Side-chain substitutions in an antibody Fv modelled against a bacterial FlgD/Vpr Ig-like domain

The site on this bacterial FlgD/Vpr Ig-like domain-containing protein poses a problem of mixed chemistry. Hydrophobic side chains lie among arginines and lysines on a set of strands, beside a loop with both polar and nonpolar groups. A binder has to cover the nonpolar surface while leaving the charges paired or solvated. Every structure and binding outcome described here is a computational prediction, not a measurement.

Target sequence: MNPNTIIEFALPNRSMVTIDIFDITGRKVKTLVSQTLSAGYKQVSWDGTYENGGNVPSGIYLYRLKAGEFVETRKMMLLK

Starting Fv: VH: EVQLVQSGAEVKKPGSSVKVSCKASGGNFRKYRISWVRQAPGQGLEWMGGYLSEFDIANYAQKFQGRVTITADESTSTAYMELSSLRSEDTAVYYCARNLGEPLSDGNDGPNIFGYWGQGTLVTVSS VL: DIQMTQSPSSLSASVGDRVTITCRASQSISNYLNWYQQKPGKAPKLLIYDASSLQSGVPSRFSGSGSGTDFTLTISSLQPEDFATYYCQQTGSTKPTFGQGTKLEIK

Computed backbone of the complex, before any changes:
Amino acid sequence: MNPNTIIEFALPNRSMVTIDIFDITGRKVKTLVSQTLSAGYKQVSWDGTYENGGNVPSGIYLYRLKAGEFVETRKMMLLK
Amino acid sequence: EVQLVQSGAEVKKPGSSVKVSCKASGGNFRKYRISWVRQAPGQGLEWMGGYLSEFDIANYAQKFQGRVTITADESTSTAYMELSSLRSEDTAVYYCARNLGEPLSDGNDGPNIFGYWGQGTLVTVSS
Amino acid sequence: DIQMTQSPSSLSASVGDRVTITCRASQSISNYLNWYQQKPGKAPKLLIYDASSLQSGVPSRFSGSGSGTDFTLTISSLQPEDFATYYCQQTGSTKPTFGQGTKLEIK
């Protein structure tokens, strides 16, 4: 069981950061982060829940990091 | 303009495999999921699975898990569906389809809303 | 898997009639329900997405409603070109499923 998934990233400058979680079909599951963060190395944890708190199924998910004009999407695995 | 053009009809013997192609044009091929839907004669639509090239993610209907493989070649913008261990019940028209909206959406334009369809490929399995 | 049940399986109606077709999901799918029209020998055509949104180029006599488990497609004034089979499709899960279809025949 993997109740938490860690997302790590580095900000070169203070930026408004949004991290959204999507299922493999591209539908949003949760907005994990939506705030301005200082420069530096950052770490954010997802507990495998929907926006409303219910548990998502095991499987592959996508997260999208937006920081200013920077956008990156990566896949991640949630095991249970 | 989005177009999906499929390979031609095939006649196969039971126990063999078939591989159907779907060439996509108009849009960023790697960003969009290509799905496969089949329809046996006189029957309804049946989703088989889909593949998203950007992340190399396939998902399959449970009924076809283990017999179907969906892949793509980004350099030719072509998706493929291979169905193995064919039986007469696999006689059907096989369609590829692409979602209507953006692959990752904050709105209601979700994936698997099939706005674009190929012309269909008849696969006949007979002894 | 989420099962989709359409009613009726077939029906006959006259030009000008108001026609309704229903679709029920085995569990809640919010508003993630699409409707397709298919004419013989042709690929399906998207009519309605997300329960009630009309796809571009689809005549306004088509409308959709519902949420949760119960959904309806309505044709307000049936035209001769509406002879077709209609399918609902849920996209509330990562494995979409279709209803069995409703064949609409014009008297």

Numbering is sequential along each chain and follows no antibody scheme. Binder residues are marked HC (heavy chain) or LC (light chain), and unmarked residues belong to the target. The site comprises the loop from D23 to R27 and the strand residues F22, I60, L62, R64, K66, T73, R74 and K75. Each variant is made from, and compared with, the best design so far.

HC P103A, in CDR-H3, is a predicted gain for binding. The proline only grazes T25 and G26, and the alanine does the same. The new contact appears elsewhere, with HC I57 settling against L62. Removing the proline ring frees the backbone, which may let the binder seat itself better, although the local contacts do not explain the gain. The substitution is carried forward.

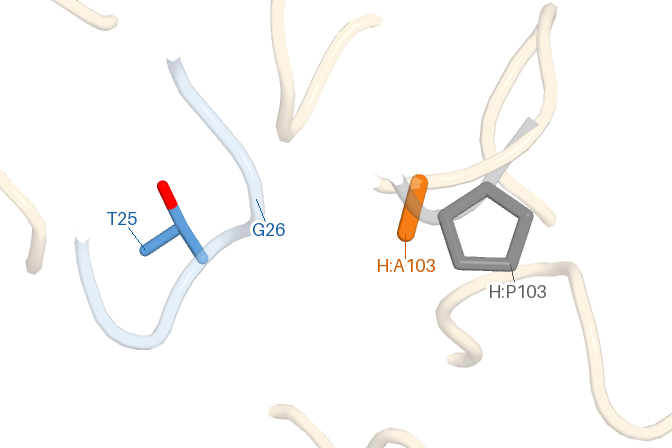
HC P103A beside target T25 and G26, with the old side chain in gray, the new one in orange and target residues in blue. In every panel, a dashed line is a polar contact in that particular model; the text counts only contacts that most of the models share.

LC Y32L, in CDR-L1, is computed to be far worse than the best design so far. The tyrosine lies against R27, whereas the leucine variant yields no reliable model of the complex. An aromatic face suits arginine because it can support both the aliphatic stem and the flat, charged guanidinium group. Leucine is hydrophobic but branched, and presumably cannot supply that surface. The tyrosine is retained.

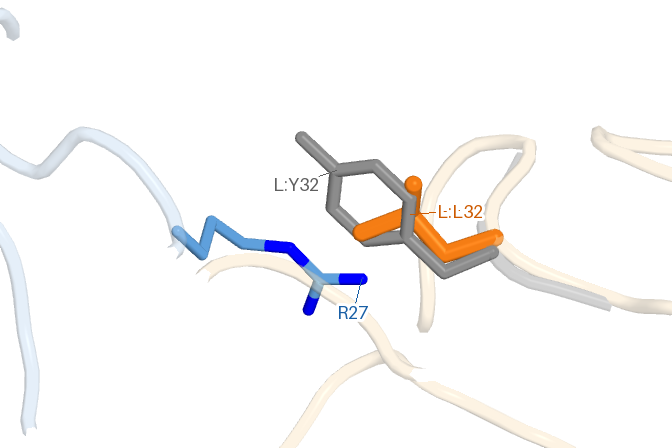
LC Y32L and target R27, with the variant superimposed on the earlier design's pose.

In the variant combining HC D56K, HC A103P and HC S105Q, predicted recognition of the target is far poorer. Beforehand, HC D56 in CDR-H2 is in marginal contact with K75, while in CDR-H3 HC A103 skims T25 and G26 and HC S105 skims F22. Afterwards the binder cannot be placed with confidence. A lysine near K75 could be repelled, a glutamine could crowd the loop, and the proline undoes the earlier gain. These effects cannot be separated, and all three substitutions are dropped.

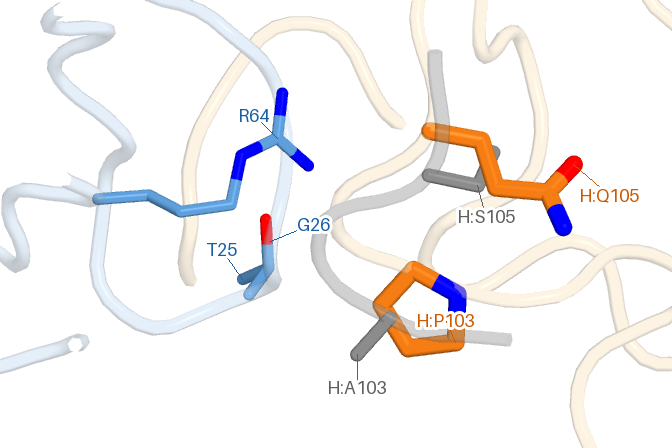
HC S105Q and HC A103P with target T25, G26 and R64.

All told, the variant with HC L104P and LC Y32V is expected to bind much more weakly. HC L104, in CDR-H3, rests on F22 and L62, and its backbone hydrogen bonds to R64 and to the backbone of G26. Proline lacks an amide hydrogen and restricts the backbone, which could upset that arrangement, while valine removes the aromatic ring from beside R27. No dependable pose emerges. Since changing LC Y32 alone can have this effect, the proline's share is unknown. Neither substitution is kept.

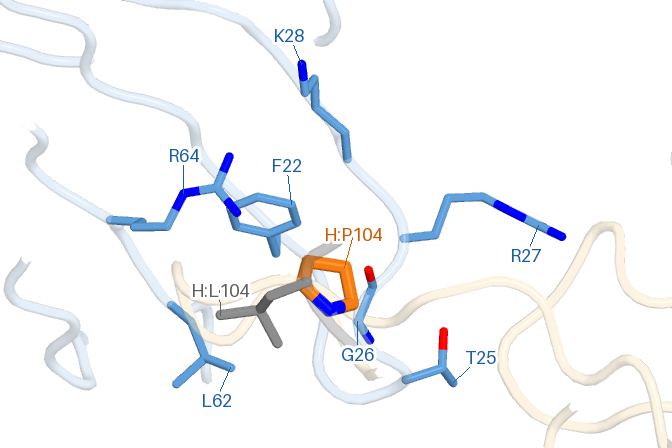
HC L104P superimposed on the earlier design's pose, near target F22, G26, L62, R64 and neighboring residues.

The combination of HC R33V, HC L104G and HC P111A makes essentially no difference to predicted binding. In CDR-H1, the arginine's contact with T25 dwindles to a light touch from valine. HC G104 keeps the backbone hydrogen bond with G26 but gives up F22, L62 and R64, and HC A111 in CDR-H3 keeps R27 but loses T25.

The binder also shifts on the target. HC D106 loses its salt bridges to R64 and K66, HC E54 pairs with R64 instead, and HC F55 reaches F22, while HC K31 comes close to the like charge of R64. The new contacts plausibly offset the lost ones. The best design so far is unchanged.

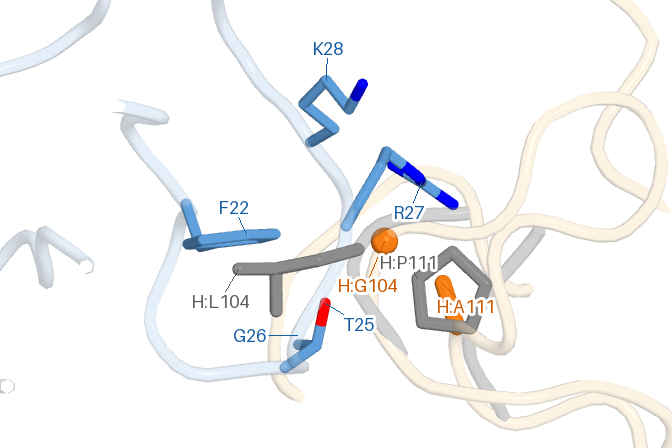
HC L104G and HC P111A near target F22 and T25 to K28, with the old binder superimposed on the new pose.

HC N59D, in CDR-H2, is modelled as equivalent to the best design so far. Asparagine and aspartate are nearly the same shape, and both sit against I24. The contact seems to be a matter of fit, with the added charge making little difference beside this nonpolar residue. The substitution is not adopted.

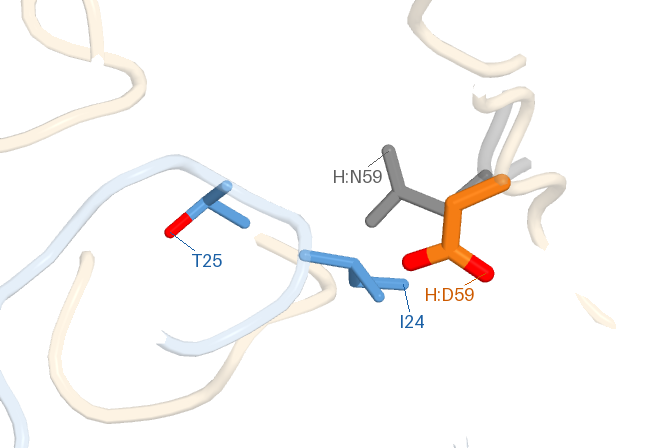
HC N59D next to target I24 and T25.

With HC D56E and HC N112G together, computed recognition of the target improves. HC D56 had brushed K75, and HC N112 in CDR-H3 had brushed T25, but neither replacement makes a lasting contact. HC D106 also loses its salt bridges to R64 and K66, and HC P111 leaves R27. The contacts therefore do not account for the gain. Glycine may allow a more comfortable loop conformation, but neither substitution is tested alone. Both are carried forward.

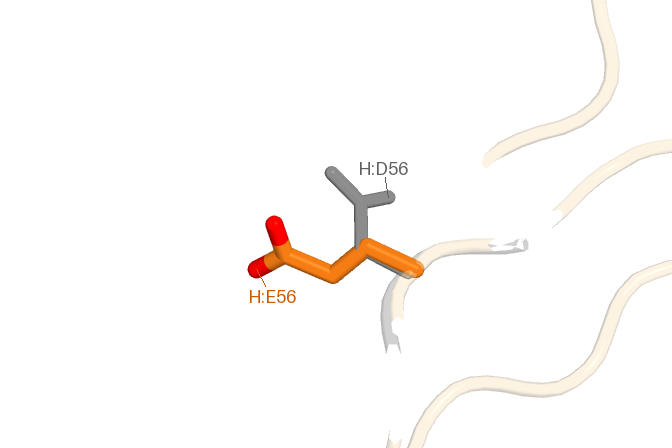
HC D56E, with no target residue close enough to be drawn.

The variant carrying HC L52F, HC N59P and LC Y32W is predicted to bind far more weakly. In the parent, HC L52 in CDR-H2 is at the edge of I24, HC N59 lies against it, and LC Y32 supports R27. The variant has no trustworthy pose. Tryptophan is aromatic but may be too large for the tyrosine's place, and proline may distort the end of CDR-H2. No single substitution can be blamed, and the set is discarded.

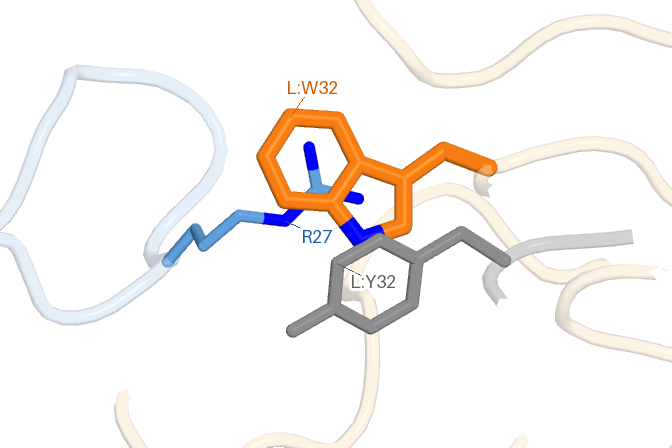
LC Y32W beside target R27.

LC Y32G is a large loss for predicted binding. Glycine removes the whole side chain that met R27, and again the complex cannot be modelled convincingly. Leucine and glycine have now each had this effect alone, as have variants containing valine or tryptophan. The simplest inference is that R27 favors a ring of about tyrosine's size and shape, so the tyrosine stays.

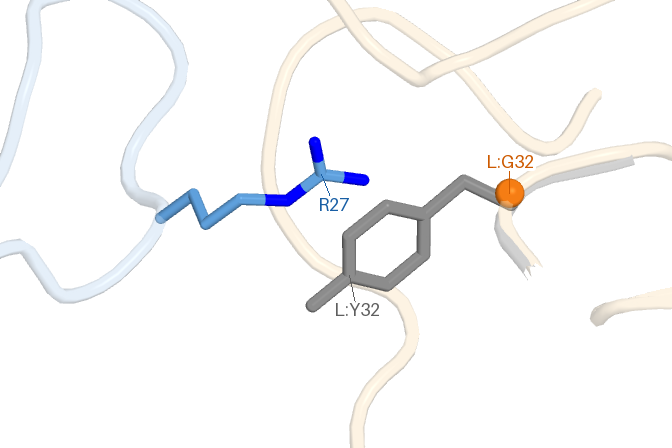
LC Y32G superimposed on the earlier design's pose, with target R27.

Relative to the best design so far, LC T94G, in CDR-L3, comes out far worse in the prediction. The threonine fits against D23 and T25, where a short side chain with both a methyl and a hydroxyl suits a partly polar loop. With glycine, no binding position is well defined. The loss of that contact, greater flexibility in CDR-L3, or both could be responsible. The threonine is retained.

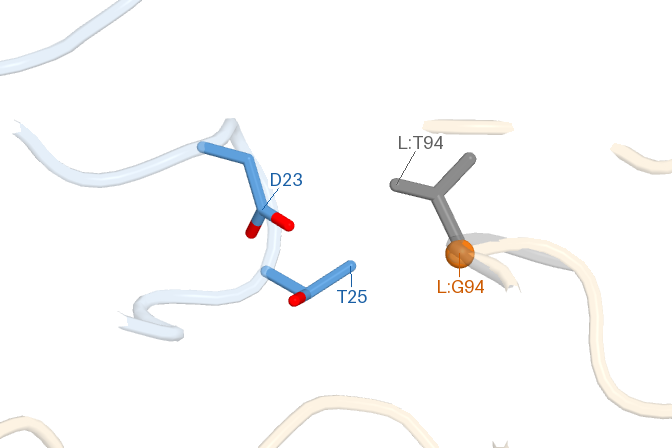
LC T94G superimposed on the earlier design's pose, with target D23 and T25.

In the HC L104W variant, modelled recognition is poorer than in the best design so far. The leucine at this stage contacts F22 and T73 and makes backbone hydrogen bonds with G26 and R64. Tryptophan lies across F22, G26 and L62 and keeps the R64 bond, but loses the T73 contact and the G26 bond. The bulky indole probably nudges the loop out of its preferred position, so more hydrophobic surface brings no benefit. Leucine remains.

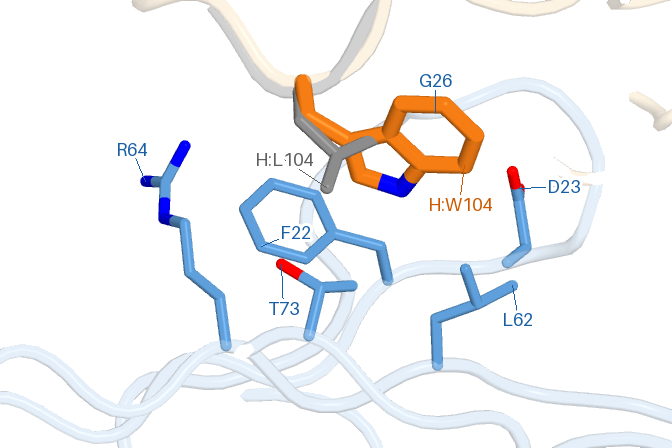
HC L104W among target F22, D23, G26, L62, R64 and T73.

On balance, the HC S105G variant is expected to bind more strongly. Neither serine nor glycine is in steady contact with the target, and the only other change is that LC T94 loses its contact with D23. Contacts thus offer no explanation. The position lies between HC L104 and HC D106, and glycine may let the backbone turn there with less strain. The substitution is carried forward.

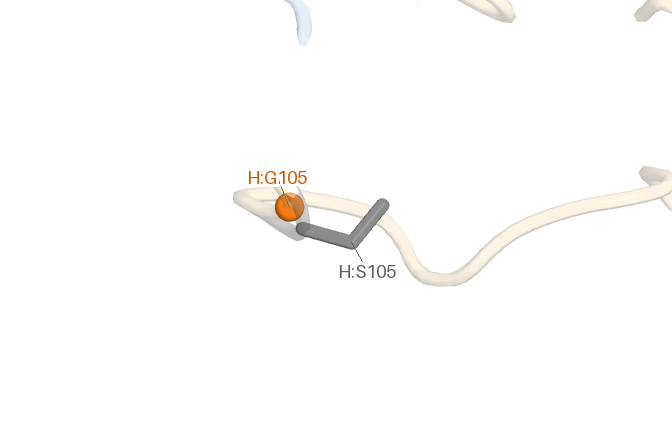
HC S105G, with no target residue near enough to be shown.

Together, HC R33I, HC L52F and HC I113V are a computed gain for binding. Isoleucine preserves the arginine's contact with T25 while removing a positive charge that faced a basic site. Phenylalanine exchanges the leucine's faint contact with I24 for nonpolar packing against L62. HC 113, in CDR-H3, has no persistent target contact with either side chain.

Elsewhere, HC L104 regains L62 and HC D106 again pairs with R64 and K66. The backbone hydrogen bonds from HC L104 to G26 and from HC N108 to R27 disappear, so neither seems indispensable. Better coverage of L62 and better charge pairing may explain the gain, though no one substitution can be credited. HC L52F is evidently acceptable in this context, which casts suspicion on its two partners in the earlier variant. All three substitutions are carried forward.

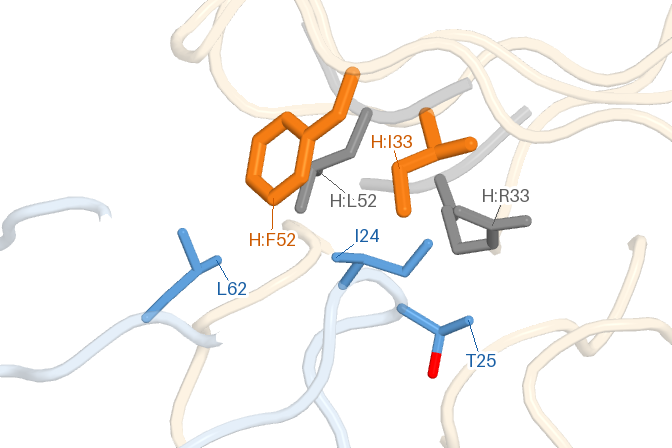
HC R33I and HC L52F with target I24, T25 and L62.

The pair HC I57V and LC P96F is predicted to be better than the best design so far. In CDR-H2, the isoleucine touched I24 and K75, whereas the shorter valine meets the hydrophobic I60. In CDR-L3, the proline had no steady contact, and phenylalanine now reaches T25. Hydrogen bonds also form from HC E54 to T73 and from LC T91 to R27, while HC L104 withdraws from L62 and T73. The aromatic ring may fill space beside the target loop as the valine eases the fit on the strands, but their contributions are unresolved. Both are kept.

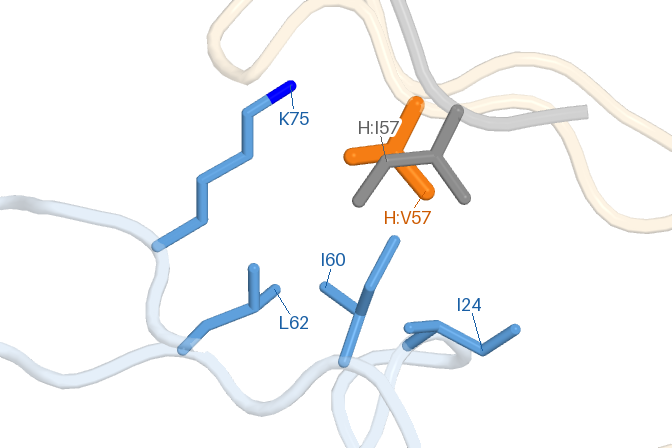
HC I57V among target I24, I60, L62 and K75.

In the HC F55N variant, predicted recognition about equals that of the best design so far. The phenylalanine, in CDR-H2, spreads over L62, T73, R74 and K75, and a backbone hydrogen bond ties it to K75. Asparagine still touches L62 and T73 and forms hydrogen bonds with T73, including to its backbone, but gives up R74 and K75. HC L104 returns to L62 and T73, and HC E54 loses its bond to T73. Polar bonding and local repacking appear to compensate for the missing ring. Phenylalanine is retained.

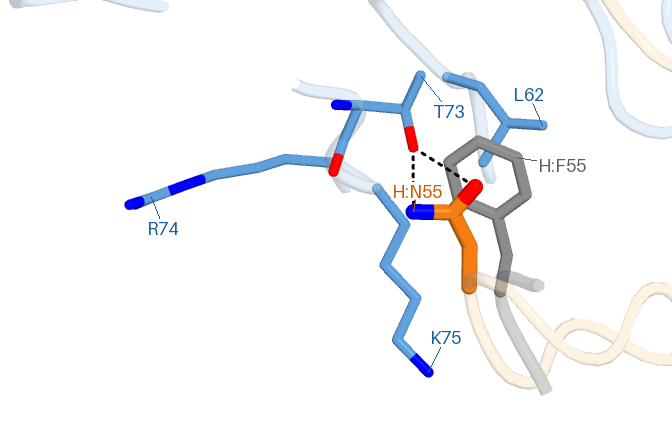
HC F55N with target L62, T73, R74 and K75.

The best design overall carries HC R33I, L52F, D56E, I57V, P103A, S105G, N112G and I113V, together with LC P96F. It is predicted to bind far better than the starting Fv, and its interface is modelled with confidence.

Final Fv: VH: EVQLVQSGAEVKKPGSSVKVSCKASGGNFRKYIISWVRQAPGQGLEWMGGYFSEFEVANYAQKFQGRVTITADESTSTAYMELSSLRSEDTAVYYCARNLGEALGDGNDGPGVFGYWGQGTLVTVSS VL: DIQMTQSPSSLSASVGDRVTITCRASQSISNYLNWYQQKPGKAPKLLIYDASSLQSGVPSRFSGSGSGTDFTLTISSLQPEDFATYYCQQTGSTKFTFGQGTKLEIK

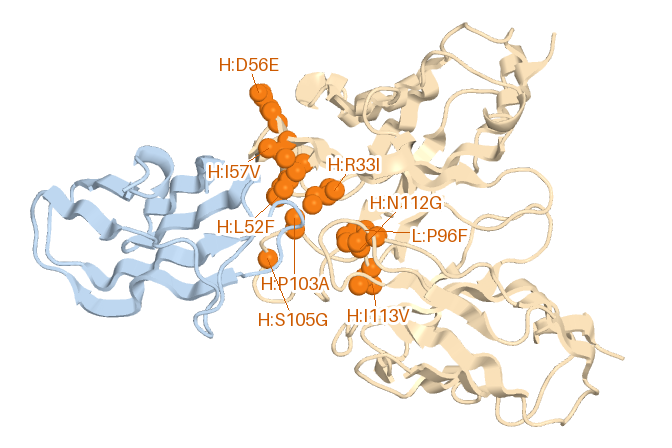
The final complex, with the target in pale blue, the binder in pale orange and the side chains that differ from the start as orange spheres.

The predictions favor a binder that holds the target loop closely. The clearest preferences are tyrosine at LC 32 against R27 and threonine at LC 94 against D23 and T25. Around them, LC T91 hydrogen bonds to R27, the nonpolar HC I33, HC P111 and LC F96 gather around T25, and either asparagine or aspartate at HC 59 serves against I24.

On the strands, the favored design places hydrophobic side chains on hydrophobic partners: HC L104 on F22, HC F52 on L62 and HC V57 on I60. HC 55 accepts either an aromatic ring or an amide that bonds to T73. The acidic HC D106 pairs with R64 and K66 and HC E54 bonds to T73, although the salt bridges come and go among improved variants and seem secondary. Small residues are favored in CDR-H3 at HC 103 and HC 105, and possibly at HC 112, probably for the backbone freedom they give.

The predictions argue against replacing LC Y32, reducing LC T94 to glycine, or enlarging HC L104 to tryptophan. Proline at HC 59 or HC 104, lysine at HC 56 and glutamine at HC 105 also warrant caution, although each appears only in combination with other substitutions.